How does a small protein grip a surface that is greasy in one place and polar in the next? The target, an OB domain-containing protein from Candidatus Lokiarchaeota, offers a helical face of aromatic, aliphatic and charged side chains beside polar strands and an N-terminal loop. The effects described here come from a structural model and, though plausible, have not been measured.

Target sequence: MSNHYAKQRIVKEITNDDERIQVTGYIKNRIDNENIMLDDKTGEVKVKLIKIDDFNFKENDLINVIGDLELQSNGEKVINADIIQDMNKLNFEYYQKLYKLKKEFDK

Starting minibinder: SRKRKLRIAMEMIKLFKKIVGISNKDQEEAFKWLEKFSEKDPEKGFKVAVAIKEALIVGEVDRLAEVYEELTPEEKEGYAMAIFVLKNN

The predicted pose of the binder on its target:
Amino acid sequence: MSNHYAKQRIVKEITNDDERIQVTGYIKNRIDNENIMLDDKTGEVKVKLIKIDDFNFKENDLINVIGDLELQSNGEKVINADIIQDMNKLNFEYYQKLYKLKKEFDK
Amino acid sequence: SRKRKLRIAMEMIKLFKKIVGISNKDQEEAFKWLEKFSEKDPEKGFKVAVAIKEALIVGEVDRLAEVYEELTPEEKEGYAMAIFVLKNN
């Protein structure tokens, strides 16, 4: 793998050349047994759960998703998750501000 | 500029403190070390703080090892203590 750790992203900044990414957001809805829609307040992204054992989260839970970006044949970006973390105790507003500060530091 | 990078590093440490929540003196000392280090070297200080944040919040430890190799022996001592304190609280 050319990148051993996930790059932190907000949904609106995910690009086609991203490989392994980390996105934190709220579960908007369960699409089916294998898929959820995640909303981080900058956009929505579909997340595949096929590698996840015992997914016990529900709508409006705040979660961290780590996985590989897949580009579907129709151009849709989907995250093939292999790690899901409970982030309900996280102050999401402060966490998103940290993301902005990281970007400012780099440029 | 160095001053801009210092300001951003210090703001990041402030937000990091708010997310973690300081509940004991050891945590206070760890964050003071991060602040002092960032005052001396904003570039390294930022890298150190980001690496520790990623390990604590998302469990990503690979960046800890990468940063460790960039530090002087004295800096490694403070870094290891900060990691120990913050990971165990």

Binder residues go by position, while names such as L101 belong to the target.

## Positions 8, 11 and 16

What follows from I to F at position 8, E to D at position 11 and F to I at position 16? The mutant is predicted to be strongly deleterious. In the starting design, these first-helix residues meet L101, E104 and F105 (position 8), L101 (position 11) and, faintly, L98 (position 16). The mutant has no reliable modelled placement, so its contacts cannot explain the result.

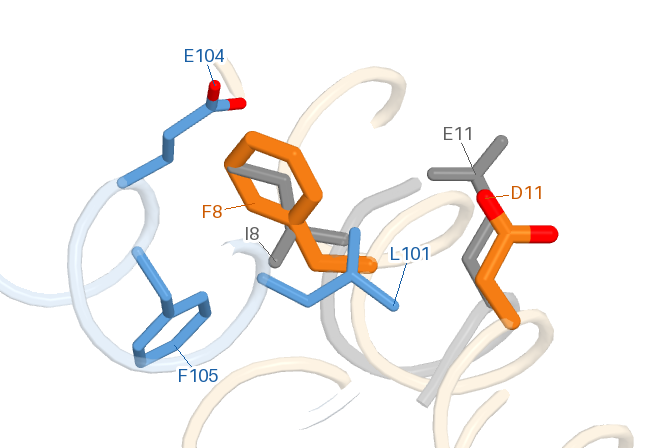
I to F at position 8 and E to D at position 11 near L101, E104 and F105, with old side chains gray, new ones orange and target residues blue. Throughout, dashed lines are the polar contacts of just the one model drawn; the text counts only contacts that most of the models share.

## Positions 46, 53 and 63

What about F to G at position 46, K to S at position 53 and R to L at position 63? A large benefit is predicted, making this the best design so far. In the third helix, position 46 largely leaves K102 and F105, while position 53 trades packing on L98 for a hydrogen bond to K102. Position 63 now only grazes Y5. The methionine at position 12 gains L101, K102 and F105, so trimming bulk may let the first helix settle closer.

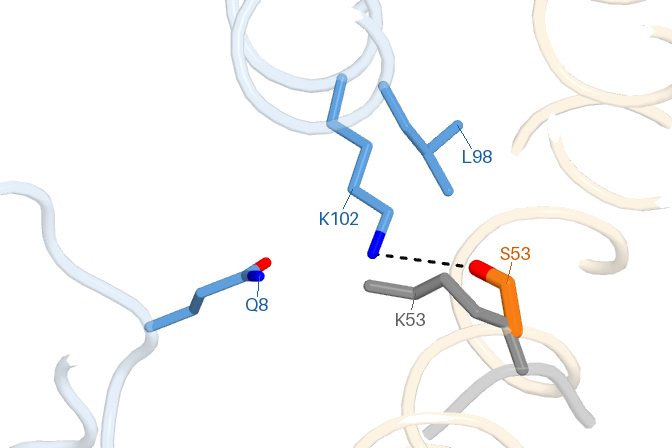
K to S at position 53, with Q8, L98 and K102.

## Positions 23, 54 and 60

How does the binder take S to K at position 23, E to D at position 54 and E to D at position 60? Together they are predicted to be beneficial, and all are kept. Position 54 holds its salt bridge to K102 and adds a hydrogen bond to Q8. Loop position 60, which only brushed Y5 and A6, bonds to Q8 and Q22. The shorter acids may fit these amides better; position 23 has no steady contact either way.

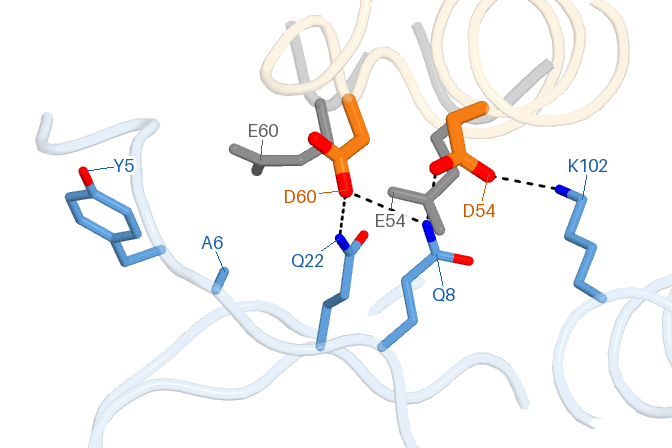
E to D at positions 54 and 60, with Y5, A6, Q8, Q22 and K102.

## Position 15

What does L to W at position 15 do? It is predicted to be neutral and is not kept. Leucine rests against Y94, K97 and L98; tryptophan retains the first two. There seems to be room for a large ring, but no reward.

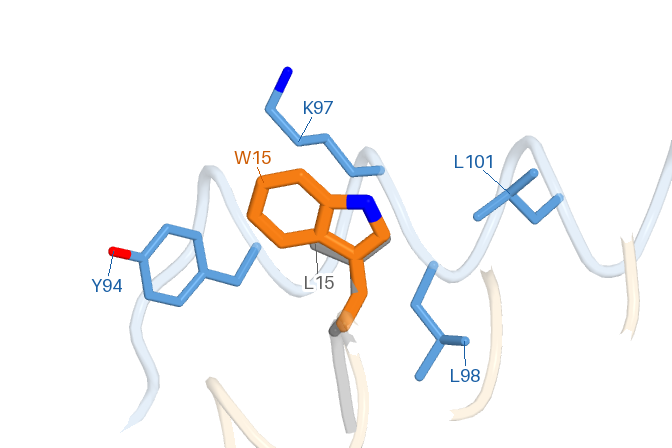
L to W at position 15, with Y94, K97, L98 and L101.

## Positions 4, 12 and 62

How do R to Y at position 4, M to Y at position 12 and D to F at position 62 fare? The prediction is strongly deleterious. Position 4 still bonds to E104, but position 12 loses F105, and position 62 exchanges a hydrogen bond to the Y5 backbone for packing. Rigid rings may fit less well than the flexible or polar originals.

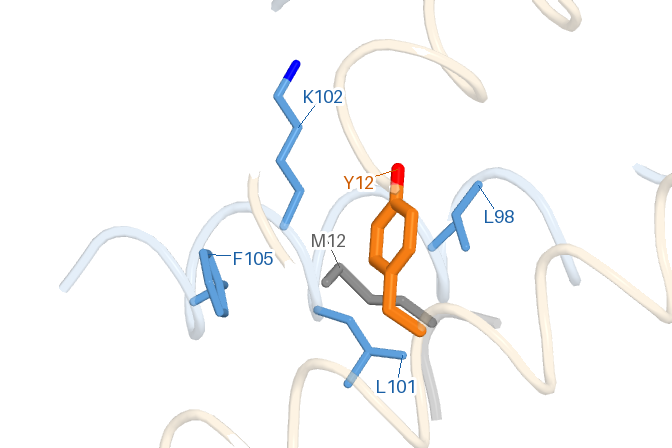
M to Y at position 12, with L98, L101, K102 and F105.

## Position 58

What comes of V to L at position 58? This mutation is predicted to be beneficial and joins the best design so far. The backbone keeps its hydrogen bond to Q85 and adds one to H4, while the longer side chain reaches Q8 and Y95. Positions 55, 59 and 60 gain contacts with M1, S2 and H4, suggesting that leucine helps seat the target's N-terminal loop.

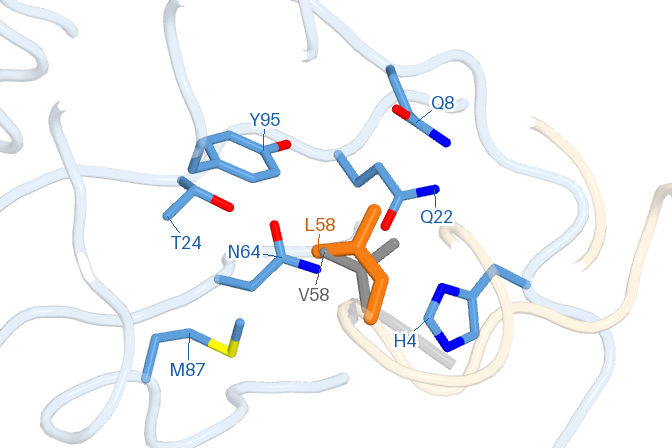
V to L at position 58, with H4, Q8, Q22, T24, N64, M87 and Y95.

## Positions 18, 60 and 87

What happens with K to M at position 18, D to Y at position 60 and K to N at position 87? The set is predicted to be highly deleterious. Position 18 stays on Y94. Tyrosine at position 60 still bonds to Q22 but packs against I66 in place of H4, and position 87 releases M1. A looser hold on the N-terminal loop may be the cost.

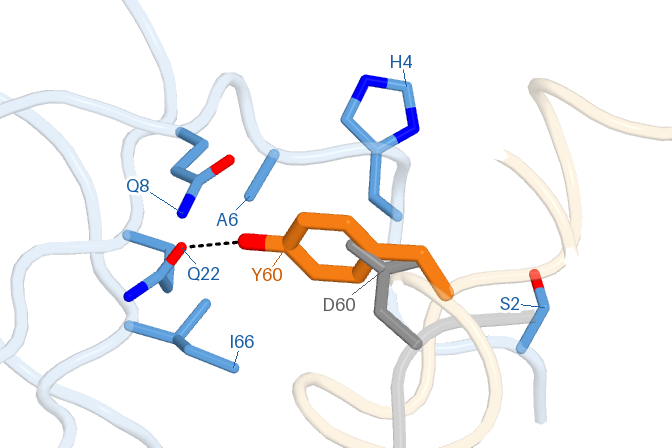
D to Y at position 60, with S2, H4, A6, Q8, Q22 and I66.

## Positions 4, 5 and 15

And R to Y at position 4, K to S at position 5 and L to I at position 15? These are predicted to be very deleterious. Isoleucine keeps all of leucine's partners, but positions 4 and 5 lose their hydrogen bonds to the E104 and F105 backbones. Long, basic side chains probably suit the exposed carbonyls at the end of this target helix.

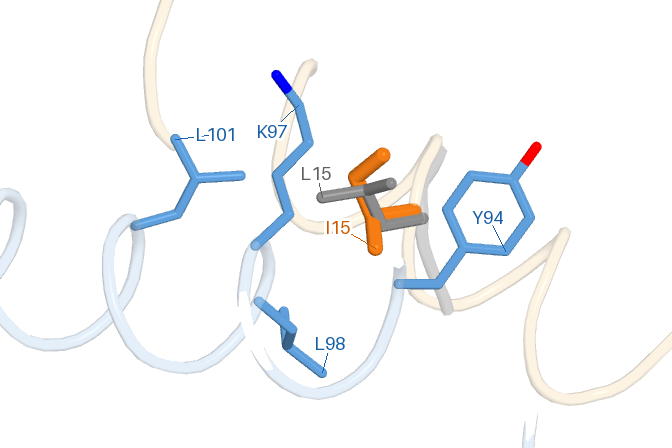
L to I at position 15, with Y94, K97, L98 and L101.

## Positions 18, 54 and 60

What is the effect of K to W at position 18, D to Y at position 54 and D to N at position 60? A strongly deleterious one is predicted. Position 18 remains against Y94. Tyrosine at position 54 bonds to Q8 and adds packing but cannot form the K102 salt bridge, while position 60 lets go of H4 and Q22. Losing both negative charges may matter.

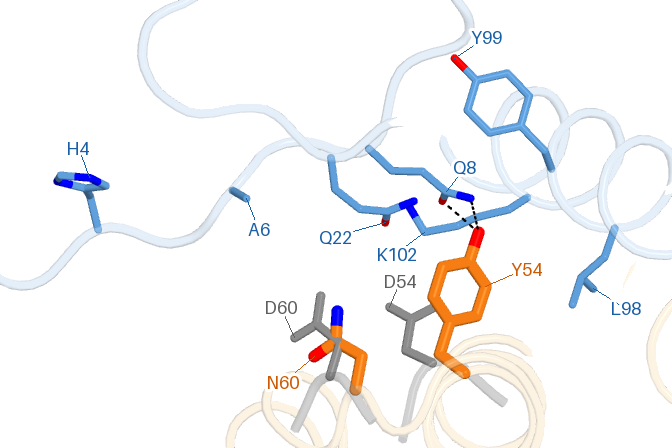
D to Y at position 54 and D to N at position 60, with H4, A6, Q8, Q22, L98, Y99 and K102.

## Position 15 again

How does L to A at position 15 compare? It is predicted to be deleterious. Alanine touches L98 but misses Y94 and K97, the two partners that tryptophan retained. This suggests that the position needs enough length to reach them.

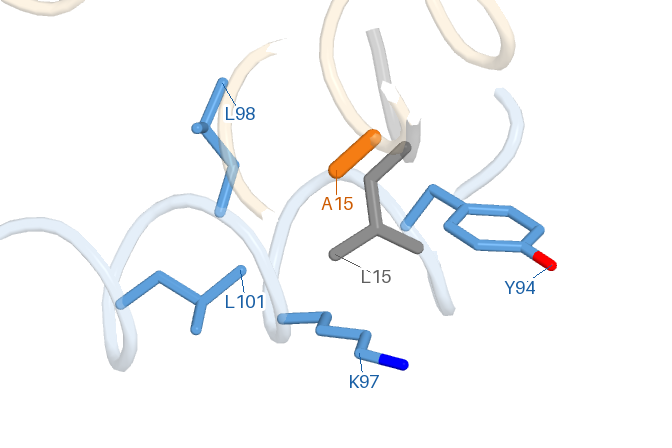
L to A at position 15, with Y94, K97, L98 and L101.

## Positions 11, 15 and 58

What of E to N at position 11, L to Y at position 15 and L to A at position 58? The model predicts a highly deleterious combination. Position 11 stays on L101, and position 15 swaps L98 for L101. Alanine at position 58 keeps Q8 but loses Y95 and both backbone hydrogen bonds, plausibly unseating this end of the third helix.

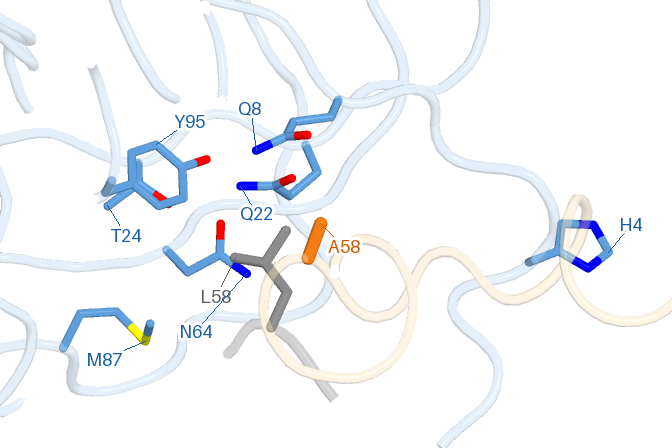
L to A at position 58, with H4, Q8, Q22, T24, N64, M87 and Y95.

## Positions 5, 54 and 60

What results from K to F at position 5, D to L at position 54 and D to L at position 60? This mutant is predicted to be deleterious. The new residues pack against F105, K102, and Q22 with I66, respectively, but their predecessors' hydrogen bonds and salt bridge vanish. Greasy contact appears an incomplete substitute for polar pairing.

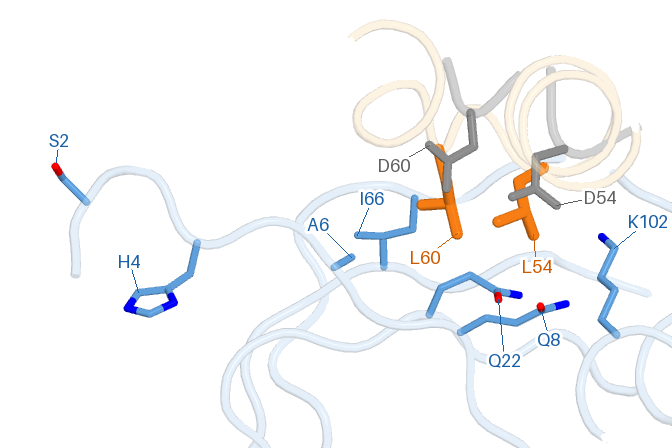
D to L at positions 54 and 60, with S2, H4, A6, Q8, Q22, I66 and K102.

## Position 56

Does L to R at position 56 matter? The change is predicted to be neutral and is left behind. Positions 55 and 56 lose M1, while position 57 picks up L90. Either the M1 contact is worth little or the new one offsets it.

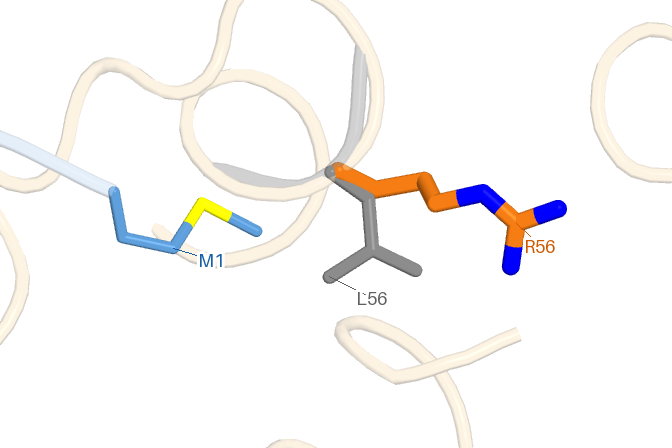
L to R at position 56, with M1.

## Positions 11, 56 and 62

How do E to F at position 11, L to W at position 56 and D to Q at position 62 turn out? They are predicted to be deleterious. Position 11 keeps L101, and position 56 leaves M1, as the arginine did harmlessly. The likelier cause is position 62, where hydrogen bonds to N3 and the H4 and Y5 backbones give way to packing on Y5 alone.

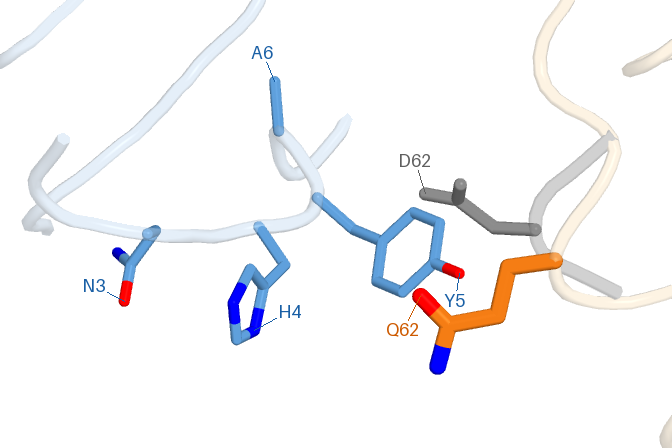
D to Q at position 62, with N3, H4, Y5 and A6.

## Positions 15, 54 and 62

What about L to M at position 15, D to K at position 54 and D to E at position 62? Strongly deleterious is the prediction. Methionine retains Y94 and K97. Lysine at position 54 loses the bonds to Q8 and K102, whose charge it now shares. Glutamate at position 62 makes no lasting contact, hinting that length matters there as well as charge.

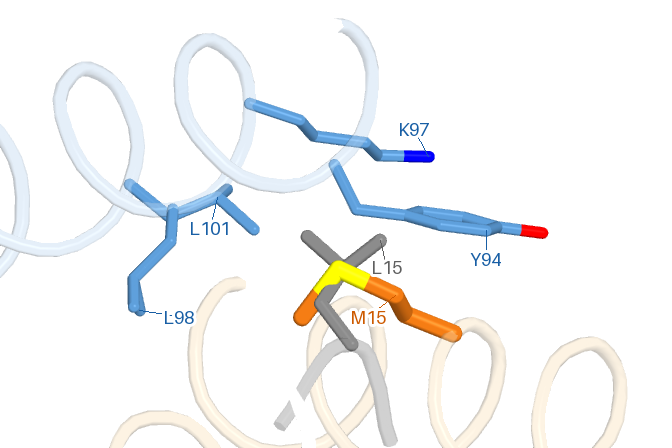
L to M at position 15, with Y94, K97, L98 and L101.

## Positions 53, 54 and 58

What do S to K at position 53, D to E at position 54 and L to T at position 58 bring? A large deleterious effect is predicted. Position 53, previously in light contact, bonds to Q8 and packs on L98, while position 54 abandons Q8 and K102 for Q22. Threonine at position 58 keeps only the Q85 backbone bond, so the helix seems to lose two anchors.

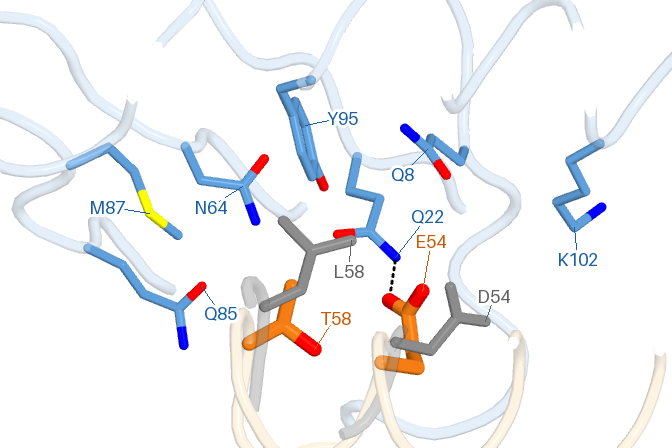
L to T at position 58 and D to E at position 54, with Q8, Q22, N64, Q85, M87, Y95 and K102.

## Positions 11, 58 and 59

How does the design respond to E to K at position 11, L to A at position 58 and G to K at position 59? This trio is predicted to be highly deleterious. Position 11 still meets L101, but position 58 trades its contacts for glancing ones with Q22 and N64. Position 59 loses its backbone bond to S2, perhaps because the loop needs glycine's flexibility.

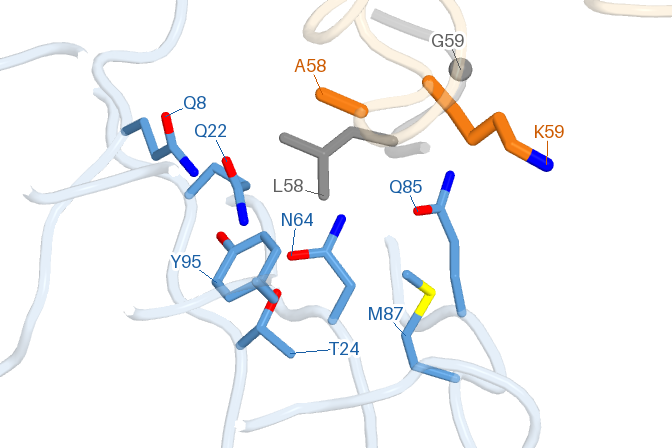
L to A at position 58 and G to K at position 59, with Q8, Q22, T24, N64, Q85, M87 and Y95.

## What the target asks of a binder

The best design overall, predicted to be far better than the start, carries K23, G46, S53, D54, L58, D60 and L63 as its own mutated residues.

Final sequence: SRKRKLRIAMEMIKLFKKIVGIKNKDQEEAFKWLEKFSEKDPEKGGKVAVAISDALILGDVDLLAEVYEELTPEEKEGYAMAIFVLKNN

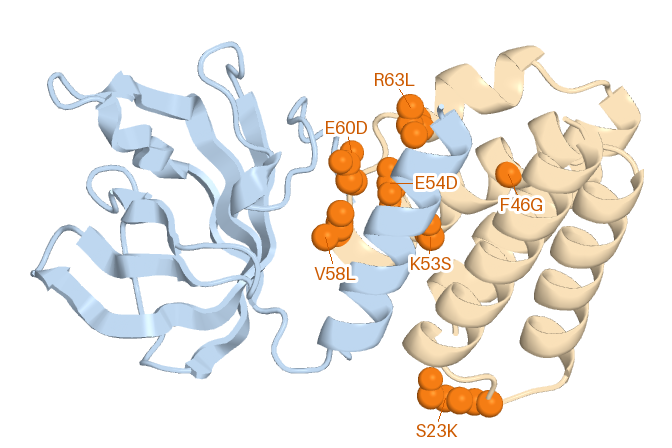
The final complex, with the target pale blue, the binder pale orange and mutated side chains as orange spheres.

The predictions favor nonpolar side chains at binder positions 8, 12 and 15 along the target's helical face, with position 15 long enough to reach Y94 and K97, and basic residues at positions 4 and 5 by the helix end. Small residues at positions 46 and 53 appear to leave useful room.

On the polar side, they favor leucine at position 58 against Q8 and Y95, glycine at position 59, and aspartates at position 54 (for Q8 and K102), position 60 (for Q22) and position 62 (for the N-terminal loop). They argue against shrinking position 58, cutting position 15 to alanine, or lengthening, neutralizing or reversing those acids. Most of these preferences are inferred from grouped mutations; only positions 15, 56 and 58 are tested alone.